# A nanobody against the quinol monooxygenase YgiN

An isoleucine sits on a strand of YgiN, a quinol monooxygenase from Acidaminobacter, offering a greasy side chain right beside a charged aspartate. This pair, a nearby helix and the loop joining helix to strand form the surface that our binder, a nanobody of 114 residues, faces.

Target sequence, possibly one domain of the protein: MIKVVSKNQVPTENIEAFKALAAKMVEETVKEDGCIDYALFEDESNPNVLVFVETWESKAHLEAHFQAPHFKLYVPQMGELRTDKELSILKTV

Starting nanobody: DVQLQESGGGLVQAGGSLRLSCAASGSVSSFPGMGWWRQAPGKEREFVARIQRTGTTTLADSVKGRFTISIDSAENTLALQMNRLKPEDTAVYYCFAALDRKYWGQGTQVTVSS

In silico complex, binder last:
């Protein structure tokens, strides 16, 4: 099991567009065989921090996700809307 | 441990409808996601539908407009309403619940005759 946390700093004017692209990413990603969970969250105190929290069966499934057509289509567009991204790929302790 | 039991499968003529149900040993509202996959003979499992705890639903392109996924909180079940069934919908349908892993039911057979 692999847990992924992707924190995104998103300017106020881009929040709605980022959420719309994220909704499309969620829709396609949950169809992937190795996807256990995939959802976007907003920081409780800061609406400009949008966080993907993901659970994958294996690192190999996560790597296949990086090659998925929806990843290649939507992730660059979300990148244009954020000012910073912190990615953590986590294994169980 | 999560235990899931599907019901509602059977034989139906093309154009007909079926409603599948999935009972869970835990509260269906507490899972981050629940849904359905199906497997036809000699084929790999394919995604059918998922409902997130938020109520957001996702359906495979092949079933959009014909199938509806929902949670019945009163009965503590996940449901799949399957309308305008086609022979290509013939498969074993597996319920899943997502938590720390995907937990699977034993499957229910759906057979659509022409």
């Amino acid at each position: 099991m692999i847990k992924v946390v992707s924190k995104n700093q998103v300017p106020t004017e881009n929040i709605e567009a980022f959420k719309a692209l994220a909704a499309k990413m969620v829709e396609e990603t949950v169809k992937e065989d190795g996807c256990i969970d995939y959802a976007l969250f907003e920081d409780e105190s800061n609406p400009n921090v949008l966080v993907f929290v993901e659970t994958w069966e294996s690192k190999a499934h996560l790597e296949a996700h990086f090659q998925a057509p929806h990843f290649k289509l939507y992730v660059p567009q979300m990148g244009e809307l954020r000012t910073d991204k912190e990615l953590s790929i986590l294994k169980t302790v | 441990d999560v235990q899931l039991q599907e019901s509602g499968g059977g034989l139906v003529q093309a154009g007909g409808s079926l409603r599948l149900s999935c009972a869970a040993s835990g509260s269906v509202s507490s899972f981050p996601g629940m849904g359905w996959w199906r497997q036809a003979p000699g084929k790999e499992r394919e995604f059918v539908a998922r409902i997130q705890r938020t109520g957001t639903t996702t359906l495979a392109d092949s079933v959009k407009g014909r199938f509806t996924i929902s949670i019945d909180s009163a009965e503590n079940t996940l449901a799949l309403q399957m309308n305008r069934l086609k022979p290509e919908d013939t498969a074993v349908y597996y319920c899943f619940a997502a938590l720390d892993r995907k937990y699977w039911g034993q499957g229910t057979q759906v057979t659509v005759s022409s």

All structures here are models, and every effect on binding comes from a calculation rather than an experiment. Numbering runs sequentially along each chain, without an antibody scheme. Mutations are always in the binder, and each candidate is built on and compared with the template, the best design so far.

## The binding loops and the target's strand

R101, in the binder's CDR3, only grazes the target's I36. What does R101V do?

Prediction: Binding diminishes. Valine touches I36 just as lightly, so the contacts do not explain the loss. Arginine's positive charge may suit this acidic surface.

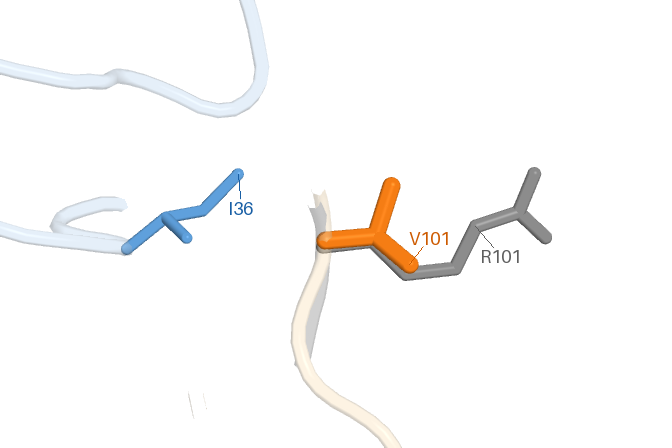
R101V beside target I36, with the old side chain gray, the new one orange and target residues blue. Here and below, any dashes link polar atoms that lie close in one sampled model; a bond that most other predictions lack is treated as absent in the text.

R50, in CDR2, rests against target V30, hydrogen-bonds to the backbone of I36 and forms a salt bridge with D37. How does R50M fare?

Prediction: A loss of binding. Methionine keeps the V30 contact but neither polar interaction. The binder's Q52 gains a hydrogen bond to target D37, while its K102 loses one to the backbone of target D33. Arginine's charged tip probably supplies what a hydrophobic chain cannot.

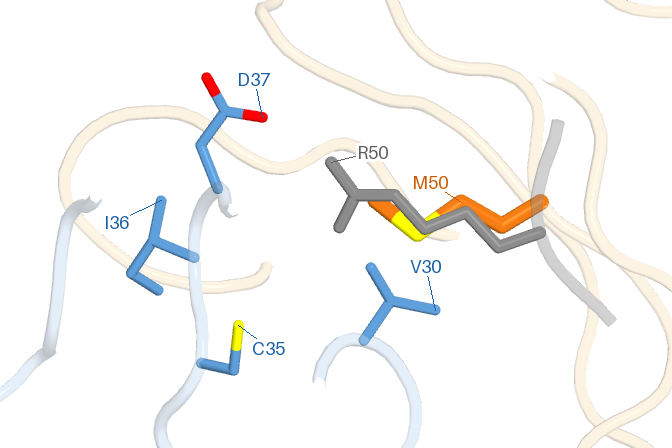
R50M with target V30, C35, I36 and D37.

D100, in CDR3, brushes the target's M1, I36 and T55. What follows from D100N, which removes the charge but keeps the shape?

Prediction: This candidate binds less well. Asparagine retains only a faint touch on M1. Such light contacts explain little, though aspartate may help hold the loop in shape.

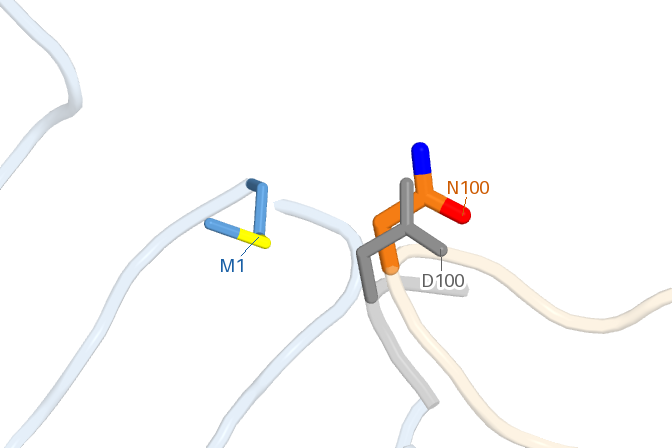
D100N near target M1.

P32, in CDR1, lies against target D37, while D100 and R101 both skim target I36. What about P32N+D100L+R101W?

Prediction: A large loss, with no reliable placement on the target. Two charged CDR3 residues turn hydrophobic as CDR1 loses a rigid proline, and the damage cannot be assigned to any one change.

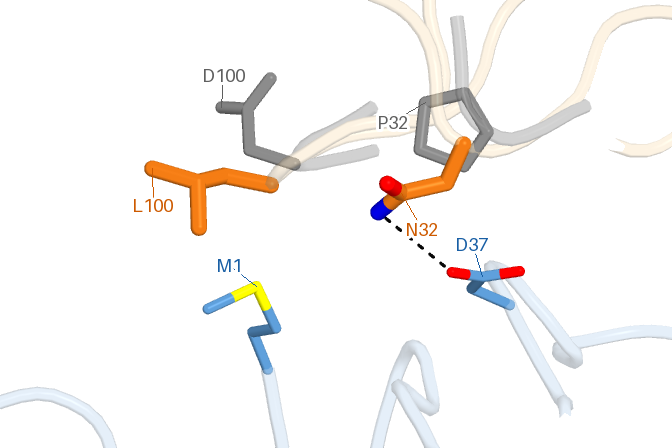
D100L and P32N with target M1 and D37.

## CDR2 and the target's helix

T58 sits against E27, V30 and K31 of the target's helix, L59 lightly touches K31, and R50 reaches V30, I36 and D37. How does R50S+T58K+L59K compare?

Prediction: Binding falls sharply, and the model cannot settle on a complex. Serine is probably too short to do arginine's work, and the new lysines may repel target K31, but these effects are not separated.

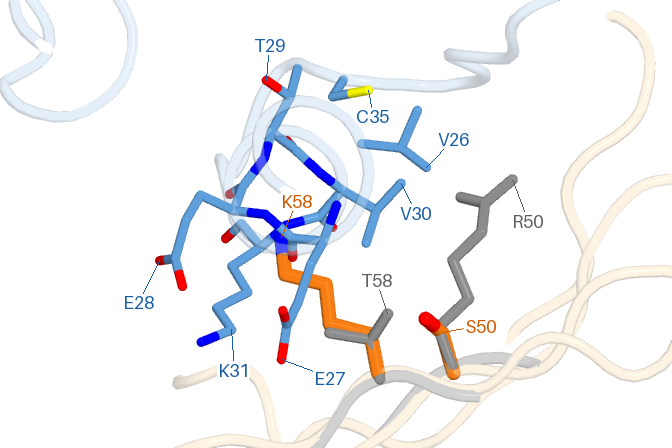
T58K and R50S, overlaid on the template's pose, with target residues including E27, V30 and K31.

T58V swaps a hydroxyl for a methyl group where the binder meets target E27, V30 and K31. What is the effect?

Prediction: A gain in binding, making this candidate the template. Valine contacts the same residues. It likely makes a better match for V30 and the hydrocarbon stems of E27 and K31, since even charged residues offer greasy surfaces below their tips.

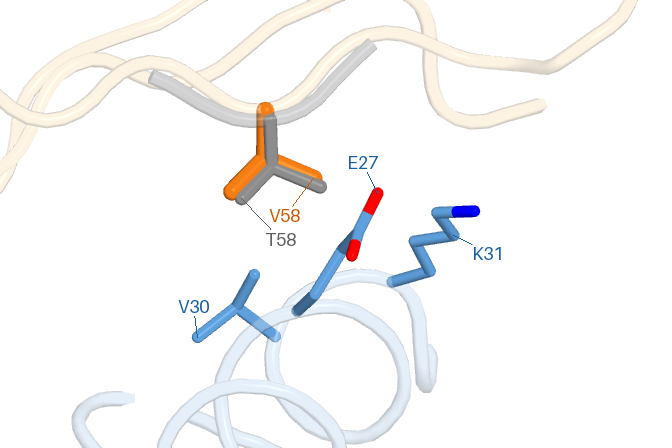
T58V against target E27, V30 and K31.

V58 now covers that helix patch, while in CDR3 A98 rests on target I36 and R101 grazes it. What comes of V58E+A98P+R101Y?

Prediction: A steep loss, without a trustworthy binding pose. Glutamate would put negative charge near target E27, and proline could distort CDR3. Either might contribute, as might the loss of R101.

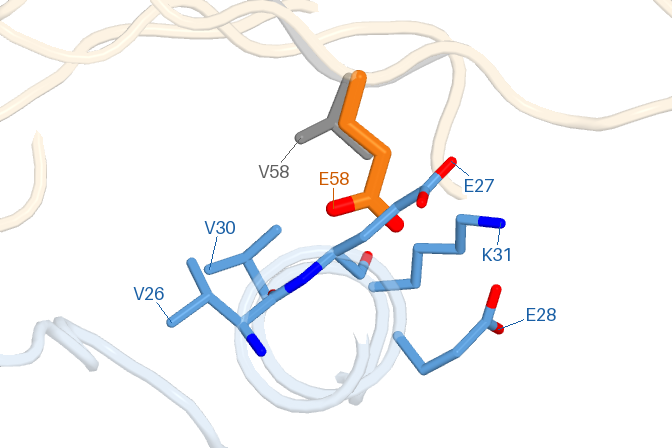
V58E, overlaid on the template's pose, with target V26, E27, E28, V30 and K31.

K102, in CDR3, hydrogen-bonds to the backbone of target D33 and C35 and leans on I36. R50 bridges to target D37, and L59 brushes target K31. How does R50I+L59E+K102I do?

Prediction: Binding is greatly diminished, and no dependable complex emerges. Isoleucine cannot make the side-chain hydrogen bonds of R50 or K102, though this candidate cannot show which mutation matters.

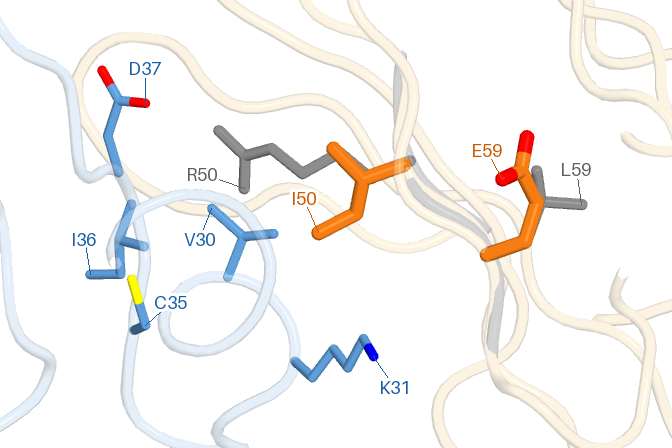
R50I and L59E, overlaid on the template's pose, with target V30, K31, C35, I36 and D37.

## Around the target's loop and strand

K102G removes the lysine side chain that reaches the backbone of target D33 and C35 and lies against I36. What happens?

Prediction: The mutation boosts binding, and G102 joins V58 in the template. Glycine loses the hydrogen bonds and only skims I36, so the contacts do not account for the gain. Perhaps CDR3 settles more comfortably, or fixing a flexible lysine in place costs more than its bonds return.

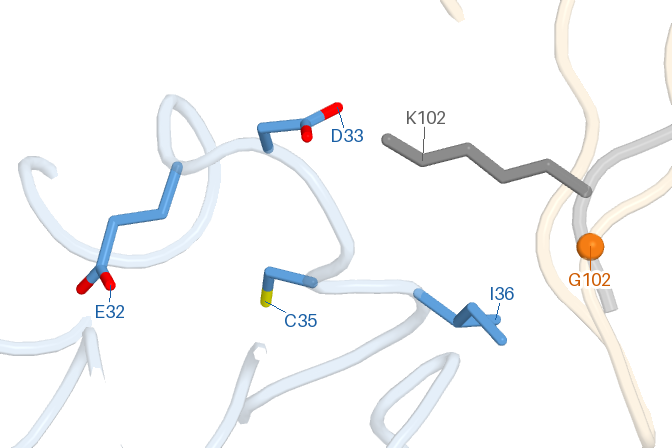
K102G with target E32, D33, C35 and I36.

In this template, P32 only brushes target D37, F96 of CDR3 presses on target I36, and D100 grazes target M1 and T55. What does P32R+F96L+D100Q bring?

Prediction: A major loss, with the binder's position left uncertain. Shrinking F96 could uncover I36, and replacing D100 could unsettle CDR3. The result says little about any of the mutations singly.

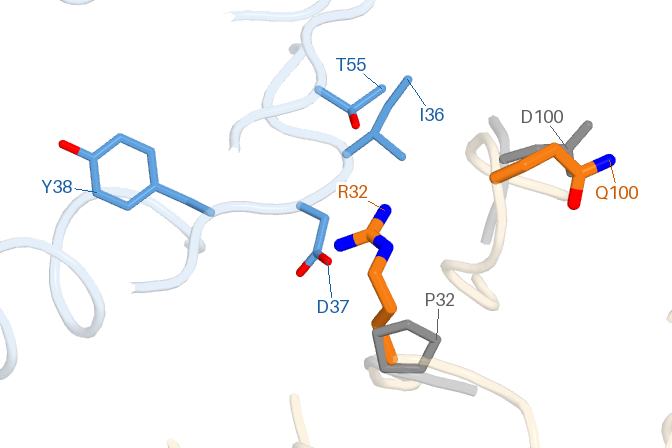
P32R and D100Q, overlaid on the template's pose, with target I36, D37, Y38 and T55.

L59 makes only glancing contact with target K31. How does L59E fare alone?

Prediction: Binding drops steeply, and no convincing pose is found. So faint a contact does not explain this. Leucine may support the shape of CDR2, or the acidic target may disfavor added negative charge. This mutation could by itself account for the loss with R50I+L59E+K102I.

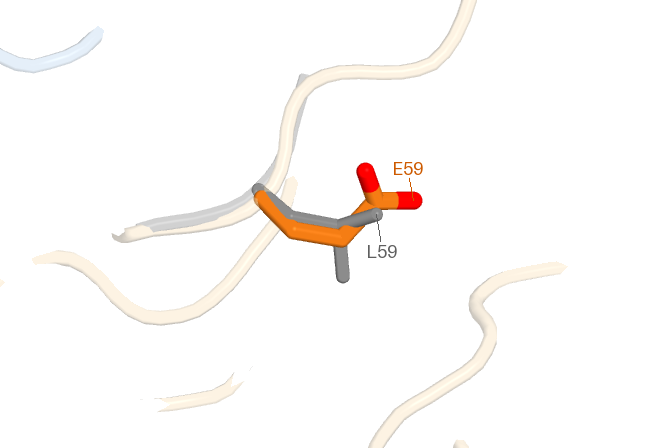
L59E, overlaid on the template's pose, with no target residue close enough to draw.

R50 still touches target V30, the I36 backbone and D37. What does R50P do?

Prediction: A large loss, again lacking a reliable complex. Like methionine, proline cannot form arginine's polar bonds. It may also disturb the binder's backbone, which would fit its heavier penalty.

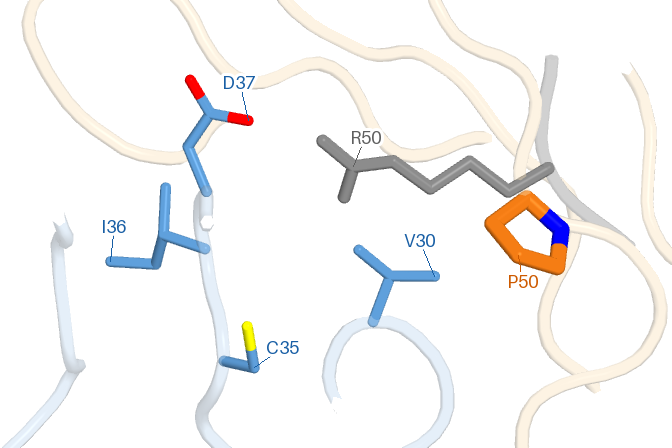
R50P, overlaid on the template's pose, with target V30, C35, I36 and D37.

P32 is at the margin of contact with target D37. What changes with the larger ring of P32Y?

Prediction: Binding stays about the same, and the template is kept. Tyrosine lies more fully against D37, suggesting that there is room here but that added contact alone earns little.

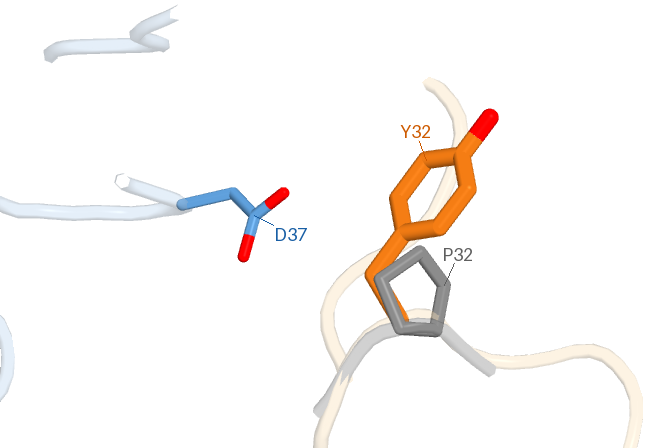
P32Y beside target D37.

D100 lightly touches target M1 and T55. How does D100N behave now that the template carries V58 and G102?

Prediction: The loss is large this time, and the binder has no secure placement. The contacts again offer little explanation. A glycine-containing CDR3 might depend more on aspartate for its shape, a reminder that a mutation's cost can vary with its background.

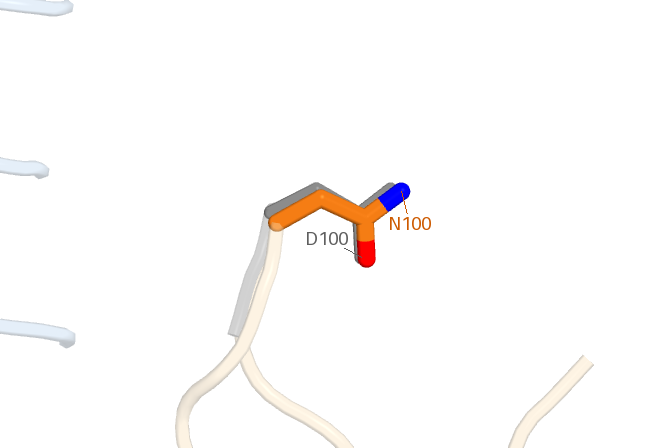
D100N, overlaid on the template's pose, with no target residue near enough to draw.

## Across helix and strand

P32 skims target D37, V58 covers target E27, V30 and K31, and G102 grazes target I36. What is the net effect of P32V+V58F+G102N?

Prediction: Essentially no change, so the template stands. V32 rests on D37, and N102 contacts I36 and E57, hydrogen-bonding to E57 and the backbone of C35. F58 keeps E27 and V30 but loses K31, to which the binder's L59 gains a backbone hydrogen bond. R50 loses its salt bridge with D37. The gains and losses plausibly cancel.

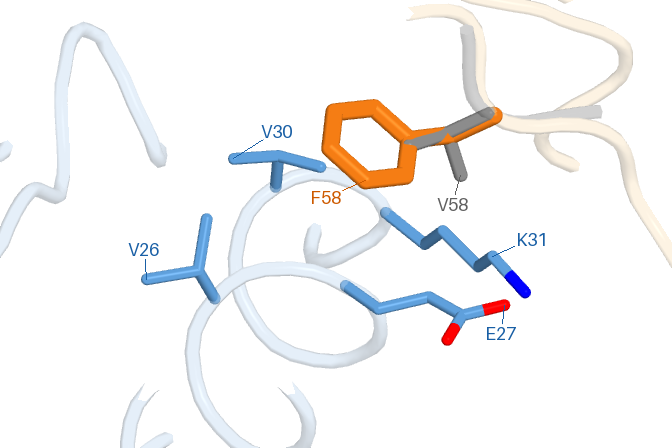
V58F with target V26, E27, V30 and K31.

V28 in CDR1 and R53 in CDR2 make no lasting contact with the target, and P32 just reaches target D37. How does V28I+P32R+R53Y turn out?

Prediction: Binding improves, and all three mutations enter the template. R32 lies against D37 and forms a salt bridge with it, while I28 and Y53 have no steady contact. Charge pairing is the likeliest reason, although no candidate isolates it. The earlier loss with P32R may therefore have come from its companion mutations.

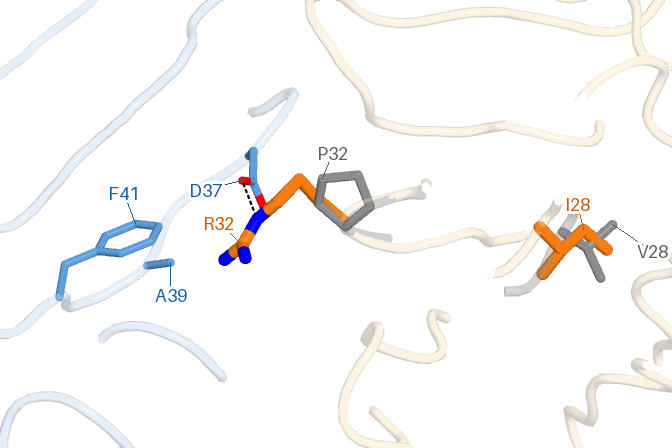
P32R and V28I with target D37, A39 and F41.

R50 holds target V30, I36 and D37, F96 rests on target I36, and D100 now makes a backbone hydrogen bond with target K3. What about R50K+F96Y+D100Y?

Prediction: Binding suffers heavily, and the model finds no firm arrangement. Lysine keeps the charge but lacks arginine's broad hydrogen-bonding tip. The two tyrosines could also be responsible.

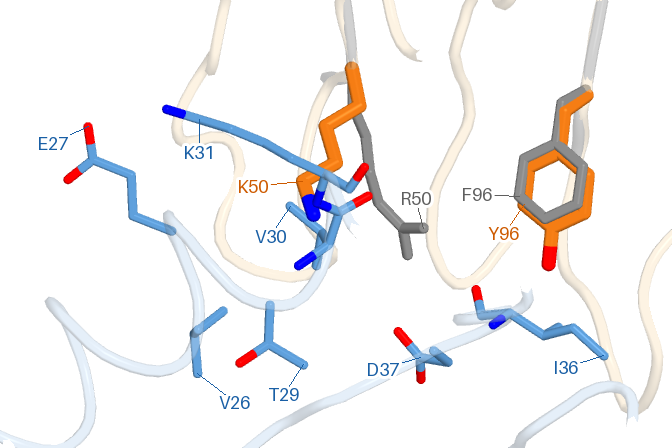
R50K and F96Y, overlaid on the template's pose, with target residues including V30, I36 and D37.

V58 sits on the target's helix, F96 on its I36, and D100 bonds to its K3. What results from V58P+F96L+D100Y?

Prediction: A large loss, and the binder shifts on the target. P58 keeps E27 and V30 but loses K31, L96 hardly reaches I36, and Y100 retains the backbone bond to K3. Looser packing on both helix and strand may be the cause, though the mutations share the blame in unknown proportions.

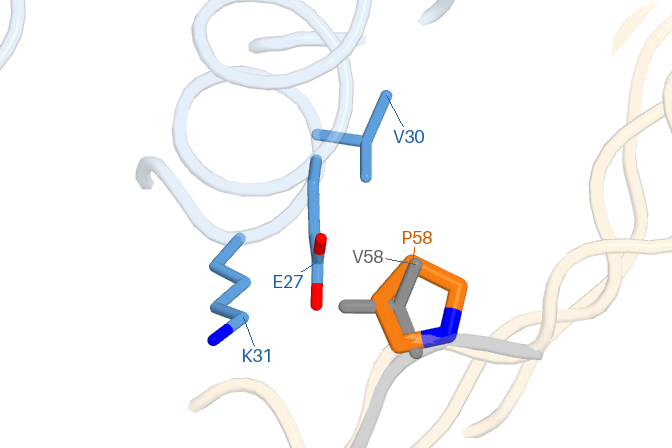
V58P with target E27, V30 and K31.

F96Y adds just a hydroxyl to the ring that lies against target I36. What does it do alone?

Prediction: Binding diminishes. Y96 has no steady target contact, perhaps because accommodating the polar group moves the ring off I36. The loss is smaller than with R50K+F96Y+D100Y, suggesting that the other mutations contributed there.

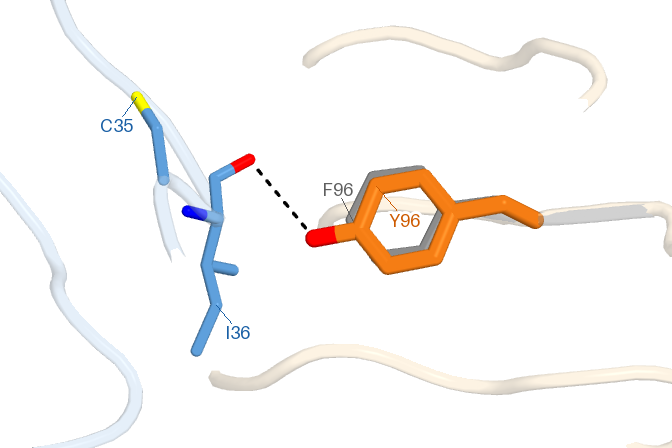
F96Y with target C35 and I36.

## What this target wants

The best design carries V28I+P32R+R53Y+T58V+K102G. It is predicted to bind far better than the starting nanobody, with a confidently modelled interface.

Final nanobody: DVQLQESGGGLVQAGGSLRLSCAASGSISSFRGMGWWRQAPGKEREFVARIQYTGTTVLADSVKGRFTISIDSAENTLALQMNRLKPEDTAVYYCFAALDRGYWGQGTQVTVSS

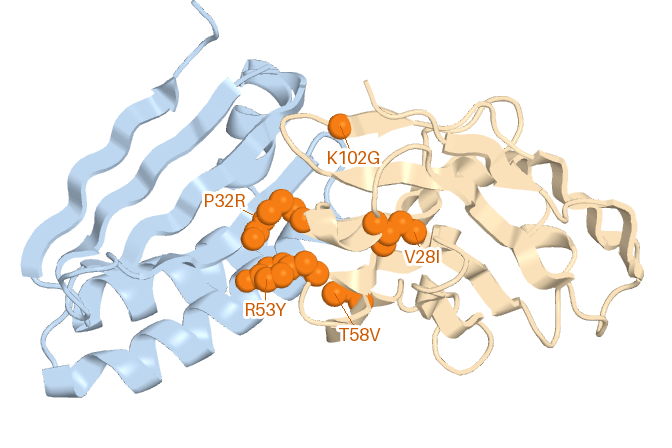
The final complex, with the target pale blue, the binder pale orange and side chains that differ from the start as orange spheres.

The predictions favor positive charge around the target's D37. Arginine at binder position 50 pairs with it while also reaching V30 and the I36 backbone, and every candidate that replaces it loses ground. Arginine at 32 also pairs with D37, though its benefit appears only in combination.

They also favor hydrophobic cover: F96 and A98 on the target's I36, and valine rather than threonine at 58 on its helix. The binder's framework, unchanged throughout, completes the interface. W37 lies against target K31, E32 and D33, F47 rests on K31, and R45 forms salt bridges with D33 and E57. The binder's K64 ends up near the like charge of target K31, a possible weakness left untested.

In CDR3, the predictions favor keeping D100 and R101 and using glycine rather than lysine at 102. They argue against replacing R50, adding a hydroxyl at 96, neutralizing D100 or putting glutamate at 59, even though the last two positions make little contact with the target.